Target, a DUF1659 domain-containing protein from Heliorestis (possibly a single domain of it): MSVNTTTAMSTLRIVVLGQTLDDGTQKIQNRDFRGLKPVASNEDVYEVAHLLASLMDHPLEEVQRLDVNNLVSA

Starting binder, a 124-residue nanobody: QVQLVESGGSLVQPGGSLRLSCAASGRTSSITIMGWFRQAPGKEREFVAAINLSNDNTNYADSAKGRFTLSRDNTKNTVYLQMNSLKPDDTAVYYCAALSIYEEGGRQAIDFYWGQGTQVTVSS

A model of the two together, with the target as the first chain:
Amino acid sequence: MSVNTTTAMSTLRIVVLGQTLDDGTQKIQNRDFRGLKPVASNEDVYEVAHLLASLMDHPLEEVQRLDVNNLVSA
Amino acid sequence: QVQLVESGGSLVQPGGSLRLSCAASGRTSSITIMGWFRQAPGKEREFVAAINLSNDNTNYADSAKGRFTLSRDNTKNTVYLQMNSLKPDDTAVYYCAALSIYEEGGRQAIDFYWGQGTQVTVSS
């Protein structure tokens, strides 16, 4: 039995630090931008994430790319 | 679906000024953010300035702050980068970028576009 994958749309996730909690740690907040085309290069995605973050009030902690693949039987 | 055309790159002397333009055509109504990046020889492309087209908020890289001003013309879907007090370190290919967020078949879609680049050279 073989299993194939098909590419679905991706999500650009920008991880930022938010409000400081009562224990002194900072709340992690995600900002998701859905509908990223799977063919977009990681380099372009990274630069676009910095473009978006430049207009946010919170420091950028991390850029993530979330890909979804369908698993189908051959 | 969106084309970006930069213009205005030139050779200028240190201390001079230059105005870059980036004209967007095609499906421009979905463009949310426009900005500028630059790439000097042997270096990675770096952020210069961006504007949020919904509220005109702008931000600048530290290297550009105080010297460069980003503005736009809503009627022409054009952004401008006014560069003053130019230094040799500003020598680079300057790229316009646009981020488009829209709906396609009831789902959100994100596209991003790069222009071809325009050369700015600061040298005596």
């Amino acid at each position: 039995m073989s299993v194939n994958t098909t590419t679905a749309m991706s999500t650009l996730r920008i991880v930022v630090l938010g409000q400081t909690l009562d224990d002194g740690t900072q709340k992690i907040q995600n900002r998701d931008f859905r509908g990223l085309k799977p063919v977009a290069s990681n380099e372009d995605v990274y630069e676009v994430a910095h473009l978006l973050a430049s207009l946010m009030d919170h420091p950028l902690e991390e850029v993530q790319r979330l890909d979804v693949n369908n698993l189908v039987s051959a | 679906q969106v084309q970006l055309v930069e213009s205005g790159g030139s050779l200028v002397q240190p201390g001079g000024s230059l105005r870059l333009s980036c004209a967007a055509s095609g499906r421009t109504s979905s463009i949310t953010i426009m900005g500028w990046f630059r790439q000097a020889p042997g270096k990675e492309r770096e952020f210069v300035a961006a504007i949020n087209l919904s509220n005109d908020n702008t931000n600048y890289a530290d290297s550009a702050k105080g010297r460069f001003t980003l503005s736009r013309d809503n009627t022409k879907n054009t952004v401008y980068l006014q560069m003053n007090s130019l230094k040799p370190d500003d020598t680079a290919v300057y790229y316009c970028a646009a981020l488009s967020i829209y709906e396609e078949g009831g789902r959100q879609a994100i596209d991003f576009y790069w222009g071809q680049g325009t050369q700015v050279t600061v040298s005596s």

The target site combines a helix running from Asp44 to Leu55 with a strand and loop spanning Arg31 to Lys37. At the start, binder Ile33, Phe37, Leu99 and Phe112 cover the helix's hydrophobic side chains, and binder Arg45 forms salt bridges with its Asp44 and Glu47. The binder's CDR3 also meets the strand and loop. Numbering is sequential along each chain and follows no antibody scheme. All structures here are predicted, and the binding outcomes are computed from them, not measured.

What follows from phenylalanine in place of Gly35, in the binder's CDR1?

Prediction: By the model, this design is less likely to bind than the start, which remains the reference, the best design so far. Glycine only grazes target Leu51, and with phenylalanine the binder cannot be placed reliably. There may be no room for a ring.

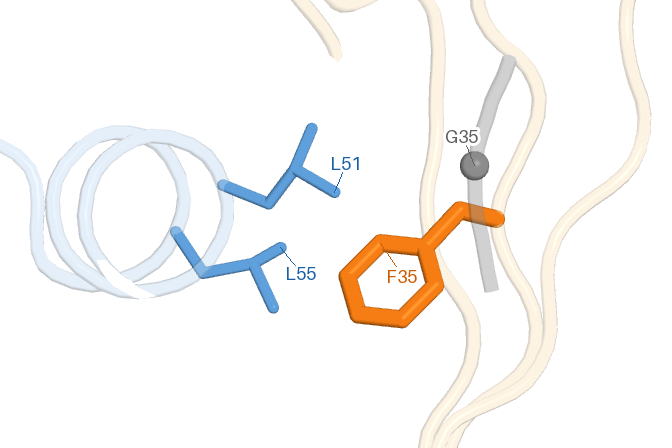
Phenylalanine (orange) in place of binder Gly35 (gray), with target Leu51 and Leu55 (blue). Dashes in these pictures mark polar contacts in a single prediction; only those that persist from model to model count as bonds in the text.

How does lysine in place of Arg107, in CDR3, fare?

Prediction: The modelled chance of binding is about the same, and the reference stays. Neither residue keeps a steady contact with the target, and the positive charge is conserved.

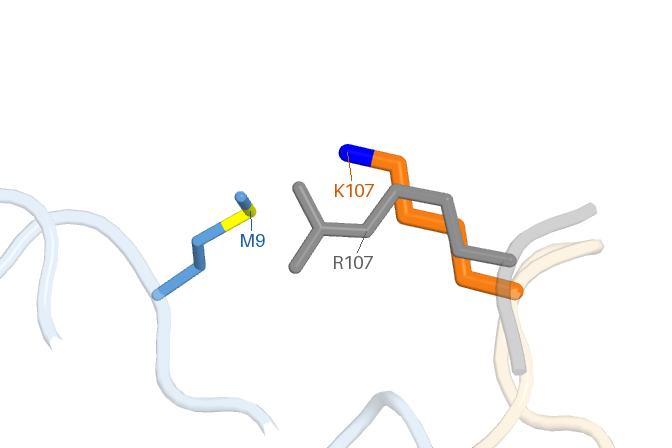
Lysine in place of binder Arg107, with target Met9.

What about asparagine in place of Leu99, in CDR3?

Prediction: The model finds binding less likely, so leucine stays. Leu99 rests against target Leu52, whereas the asparagine variant has no dependable pose. A polar amide probably suits this hydrophobic surface poorly.

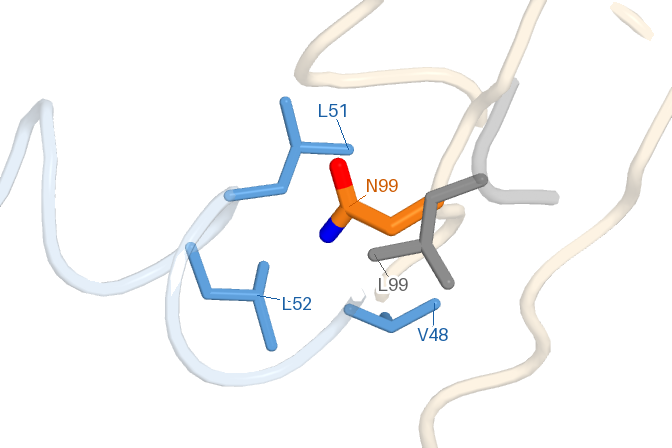
Asparagine in place of binder Leu99, with target Val48, Leu51 and Leu52.

What happens with leucine in place of Ile33, in CDR1, together with arginine in place of Glu103, in CDR3?

Prediction: Binding is about as likely as before, by the model, and neither substitution is kept. Leucine covers target Leu51, Leu52 and Leu55 just as isoleucine does. Binder position 103 makes no lasting contact with either charge.

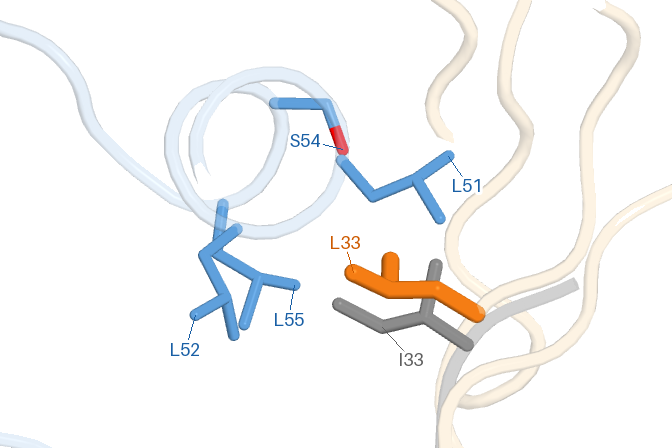
Leucine in place of binder Ile33, with target Leu51, Leu52, Ser54 and Leu55.

What does glutamate in place of Gln108, in CDR3, do?

Prediction: This design is more likely to bind, by the model, and becomes the reference. Glutamine hydrogen-bonds to the backbone of target Arg34. Glutamate forms a salt bridge with target Arg31, lies against Phe33 and pairs backbone to backbone with Arg34. The charge match plausibly drives the gain, though other contacts shift too: binder Ile101 reaches target Phe33, while binder Ile110 lets go of target Gly35.

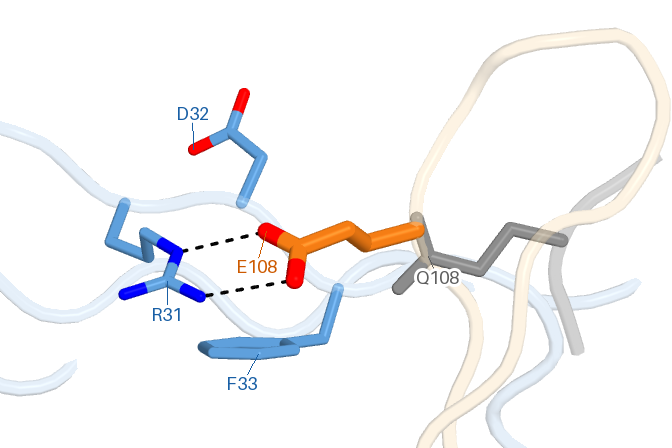
Glutamate in place of binder Gln108, with the old binder laid onto the new pose beside target Arg31, Asp32 and Phe33.

How does the design respond to phenylalanine in place of Asn52, in CDR2?

Prediction: It is less likely to bind in the model, and the substitution is dropped. Asparagine just brushes target Leu55, and phenylalanine leaves the complex without a reliable arrangement. The ring may be too bulky here, even beside a leucine.

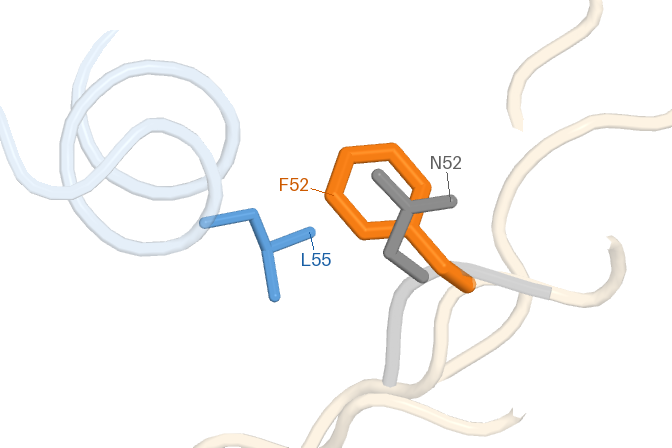
Phenylalanine in place of binder Asn52, with target Leu55.

What comes of lysine in place of Ala109, in CDR3?

Prediction: The modelled likelihood of binding falls, and the reference holds. Alanine lightly touches target Phe33 and Arg34, while the lysine variant finds no convincing pose. Repulsion from that arginine is one possible cause.

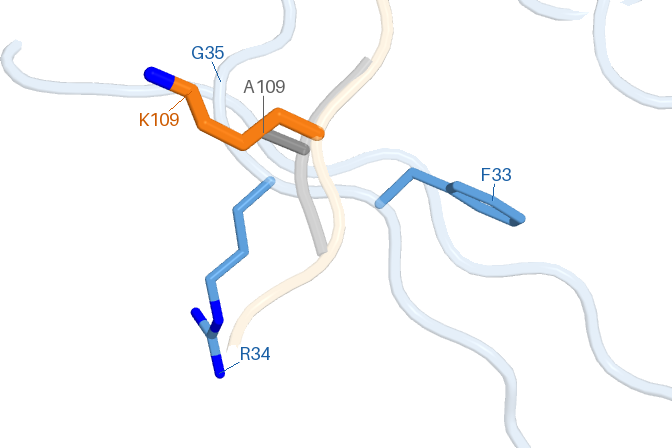
Lysine in place of binder Ala109, with target Phe33, Arg34 and Gly35.

What is the effect of glycine in place of Asn59, in CDR2?

Prediction: Binding becomes more likely, by the model, and Gly59 joins the reference. Asparagine touches and hydrogen-bonds to target Ser54, whereas glycine hardly meets Ser54 or Leu55. Binder Phe47 now settles on target Ser54, binder Ala50 meets target Leu55, and binder Asn57 hydrogen-bonds to that leucine's backbone, although binder Ile33 loses target Leu51. Removing the side chain seems to let its neighbours approach the helix.

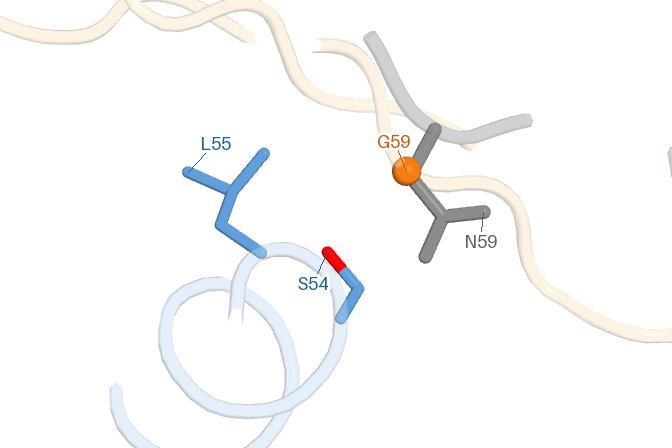
Glycine in place of binder Asn59, with target Ser54 and Leu55.

How does glycine in place of Glu108, in CDR3, compare?

Prediction: The model rates it less likely to bind, so glutamate stays. Glycine only skims target Arg34 and Gly35. It gives up the salt bridge to target Arg31, the packing on Phe33 and the backbone bond to Arg34, losses that probably explain the decline.

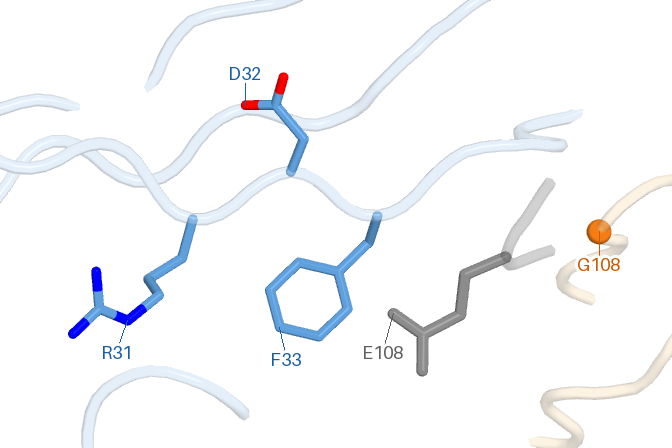
Glycine in place of binder Glu108, with target Arg31, Asp32 and Phe33.

What results from glycine in place of Asn55, in CDR2, plus glutamate in place of Phe112, in CDR3?

Prediction: This variant is far less likely to bind, by the model, and both substitutions are discarded. Binder position 55 has no stable contact either way. Phe112 lies against target Leu36, Asp44 and Val48. Glutamate keeps Leu36 and Val48 and hydrogen-bonds with target Lys37, but binder Asp111 loses its salt bridge to that lysine, and binder Trp114 its hydrogen bond to Asp44. A negative charge among hydrophobic residues and near an aspartate is the likelier culprit, though this trial does not isolate it.

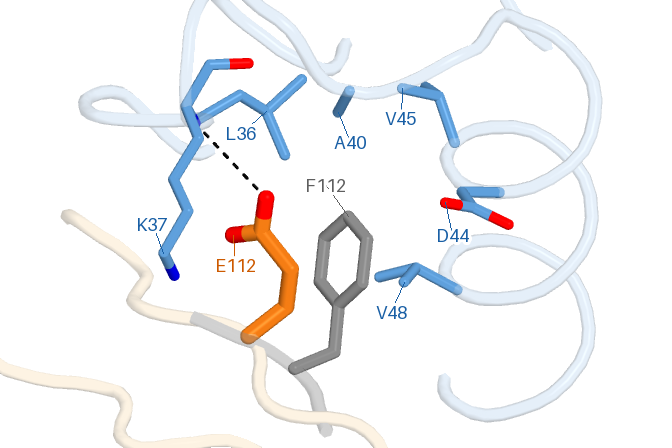
Glutamate in place of binder Phe112, with target Leu36, Lys37, Ala40, Asp44, Val45 and Val48.

What about alanine in place of Gly59, in CDR2?

Prediction: Binding is computed to be less likely, and glycine is retained. Alanine presses on target Ser54 and Leu55, which glycine scarcely reaches. Since asparagine also trails glycine, even a small side chain may hinder the fit against the helix.

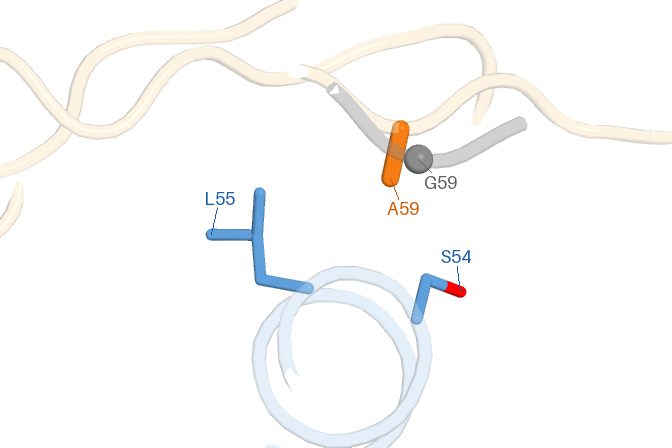
Alanine in place of binder Gly59, with target Ser54 and Leu55.

How does histidine in place of Ala109, in CDR3, fare?

Prediction: The model sees binding as about equally likely, leaving the reference as it is. Alanine has no persistent contact in this reference, and histidine only grazes target Arg34 and Gly35. It may be tolerated better than lysine because it is mostly uncharged.

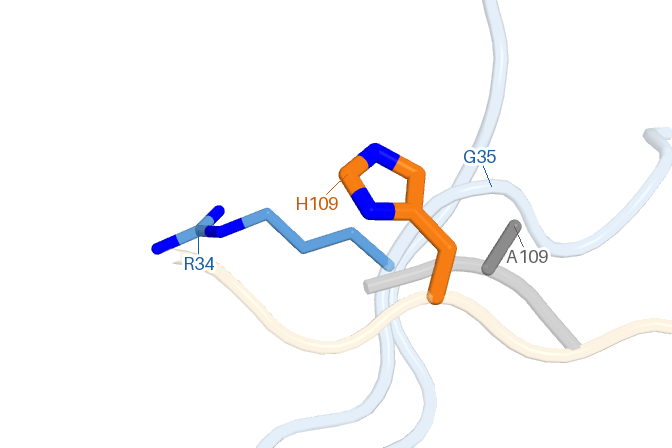
Histidine in place of binder Ala109, with target Arg34 and Gly35.

What follows from lysine in place of Ser100, in CDR3?

Prediction: By the model, the design is more likely to bind, and Lys100 is carried forward. Neither serine nor lysine steadily touches the target, so the contacts do not explain the gain.

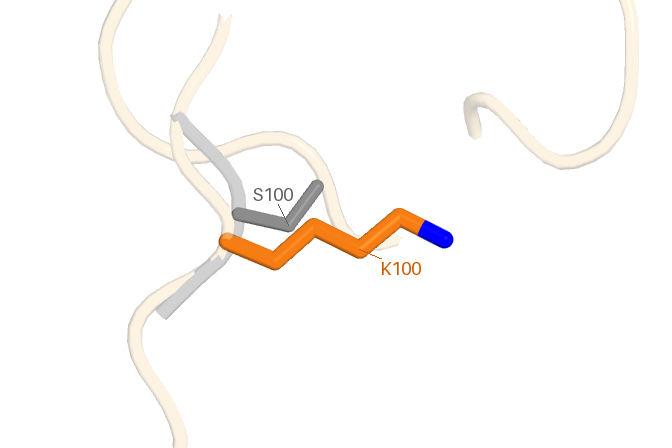
Lysine in place of binder Ser100, with no target residue close enough to draw.

What does methionine in place of Leu99, in CDR3, do?

Prediction: It makes binding far less likely in the model, and leucine remains. Both side chains lie against target Val48, Leu51 and Leu52, and elsewhere binder Ala109 loses its contact with target Arg34. That hardly accounts for so large a drop. With asparagine also disfavoured, the site may need leucine's shape as well as its hydrophobicity.

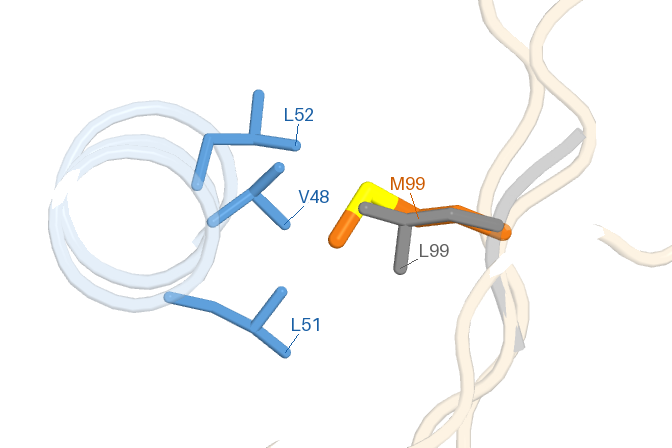
Methionine in place of binder Leu99, with target Val48, Leu51 and Leu52.

What happens with glycine in place of Asp56, in CDR2?

Prediction: The computed likelihood of binding is essentially level, and the reference stands. Neither residue engages the target consistently. Binder Asn57 loses its hydrogen bond to the backbone of target Leu55, at no evident cost.

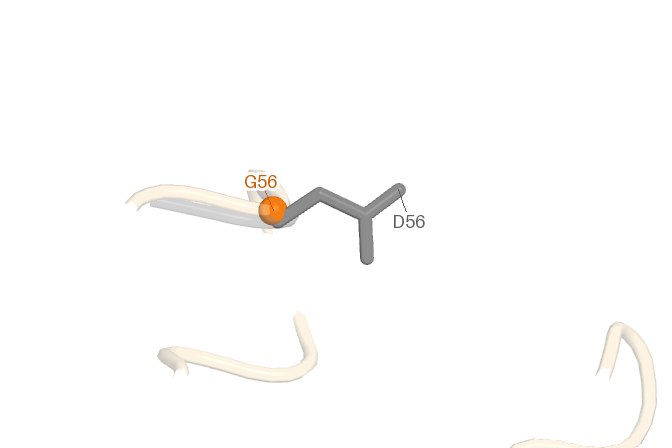
Glycine in place of binder Asp56, with no target residue near enough to show.

How does serine in place of Glu104, in CDR3, compare?

Prediction: The design is about as likely to bind as the reference, by the model, and is not adopted. This position has no regular contact before or after, so its charge appears to matter little.

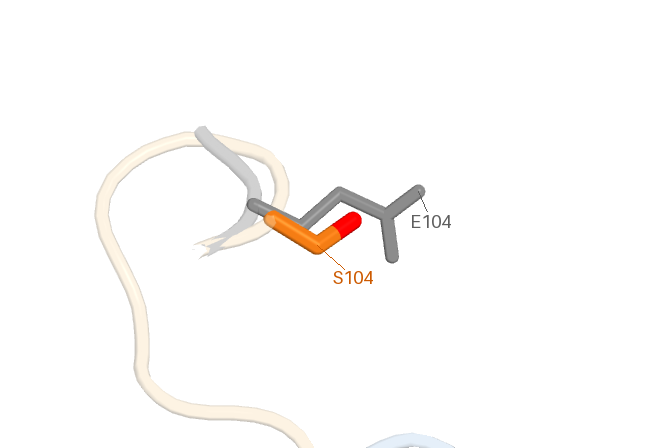
Serine in place of binder Glu104, with no target residue within drawing range.

What comes of aspartate in place of Asn52, in CDR2, combined with histidine in place of Ala109, in CDR3?

Prediction: The model judges binding more likely, and both enter the reference. Aspartate, like asparagine, merely brushes target Leu55. Alanine rests on target Arg34 in the outgoing reference, while histidine rests on target Gly35. Binder Glu108 and Ile110 gain backbone hydrogen bonds with that glycine, Ile110 giving up its bond to Arg34. On the helix, binder Phe47 gains target His50 and binder Leu99 loses target Leu51. Histidine alone is neutral on an earlier reference and aspartate is untested alone, so neither can take sole credit.

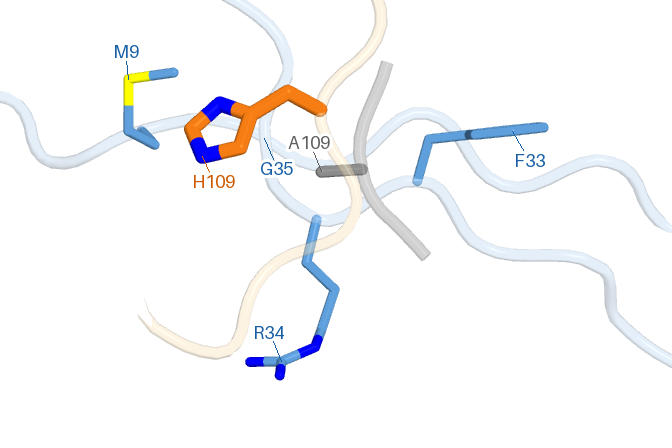
Histidine in place of binder Ala109, with target Met9, Phe33, Arg34 and Gly35.

What is the effect of leucine in place of Glu108, in CDR3?

Prediction: Binding is less likely, by the model, so glutamate is kept. Leucine preserves the contact with target Phe33 and the backbone bond to Arg34, but cannot form the salt bridge with Arg31. Binder positions 108 to 110 also lose their hold on target Gly35. Glutamine, glycine and leucine all trail glutamate, which points to the value of its charge.

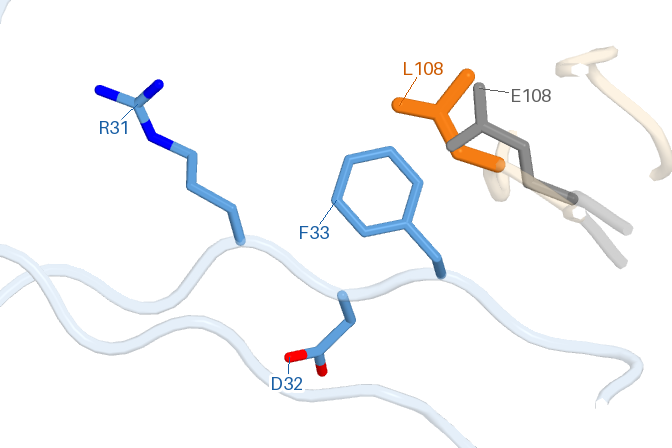
Leucine in place of binder Glu108, with target Arg31, Asp32 and Phe33.

The best design overall is the last reference: QVQLVESGGSLVQPGGSLRLSCAASGRTSSITIMGWFRQAPGKEREFVAAIDLSNDNTGYADSAKGRFTLSRDNTKNTVYLQMNSLKPDDTAVYYCAALKIYEEGGREHIDFYWGQGTQVTVSS

It carries Asp52, Gly59, Lys100, Glu108 and His109. By the model it is far more likely to bind than the start, and its interface is predicted with confidence.

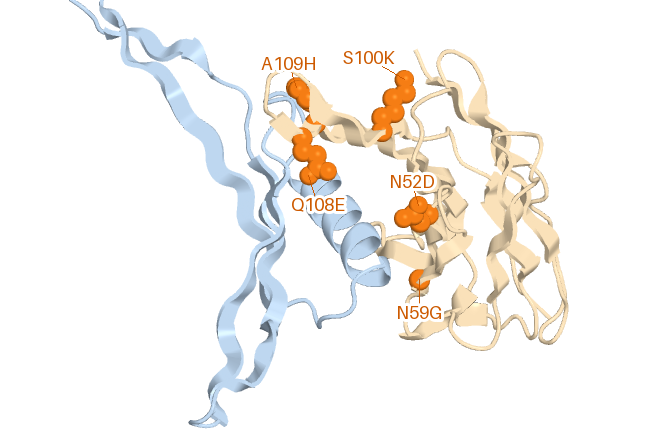
The final complex, with the target pale blue, the binder pale orange and the side chains that differ from the start as orange spheres.

Against the target helix, the predictions favour a closely fitted hydrophobic surface. Binder Leu99 covers target Val48 and Leu52, Phe112 sits between the helix and target Leu36, and binder Ile33, Phe37, Phe47 and Ala50 surround target Leu51 and Leu55. Polar contacts border this patch, with binder Arg45 pairing with target Asp44 and Glu47, and binder Trp114 hydrogen-bonding to Asp44. Glycine is preferred at binder position 59, apparently to leave room.

Along the target's strand and loop, the predictions favour glutamate at binder position 108, opposite target Arg31. It is accompanied by binder Asp111 opposite target Lys37 and by a CDR3 backbone that pairs with target Arg34 and Gly35. Binder Lys100 helps for no visible reason, and Asp52 and His109 help as a pair. In the binder, the predictions argue against phenylalanine at 35 or 52, alanine or asparagine at 59, asparagine or methionine at 99, loss of the acid at 108, lysine at 109 and, probably, an acid at 112.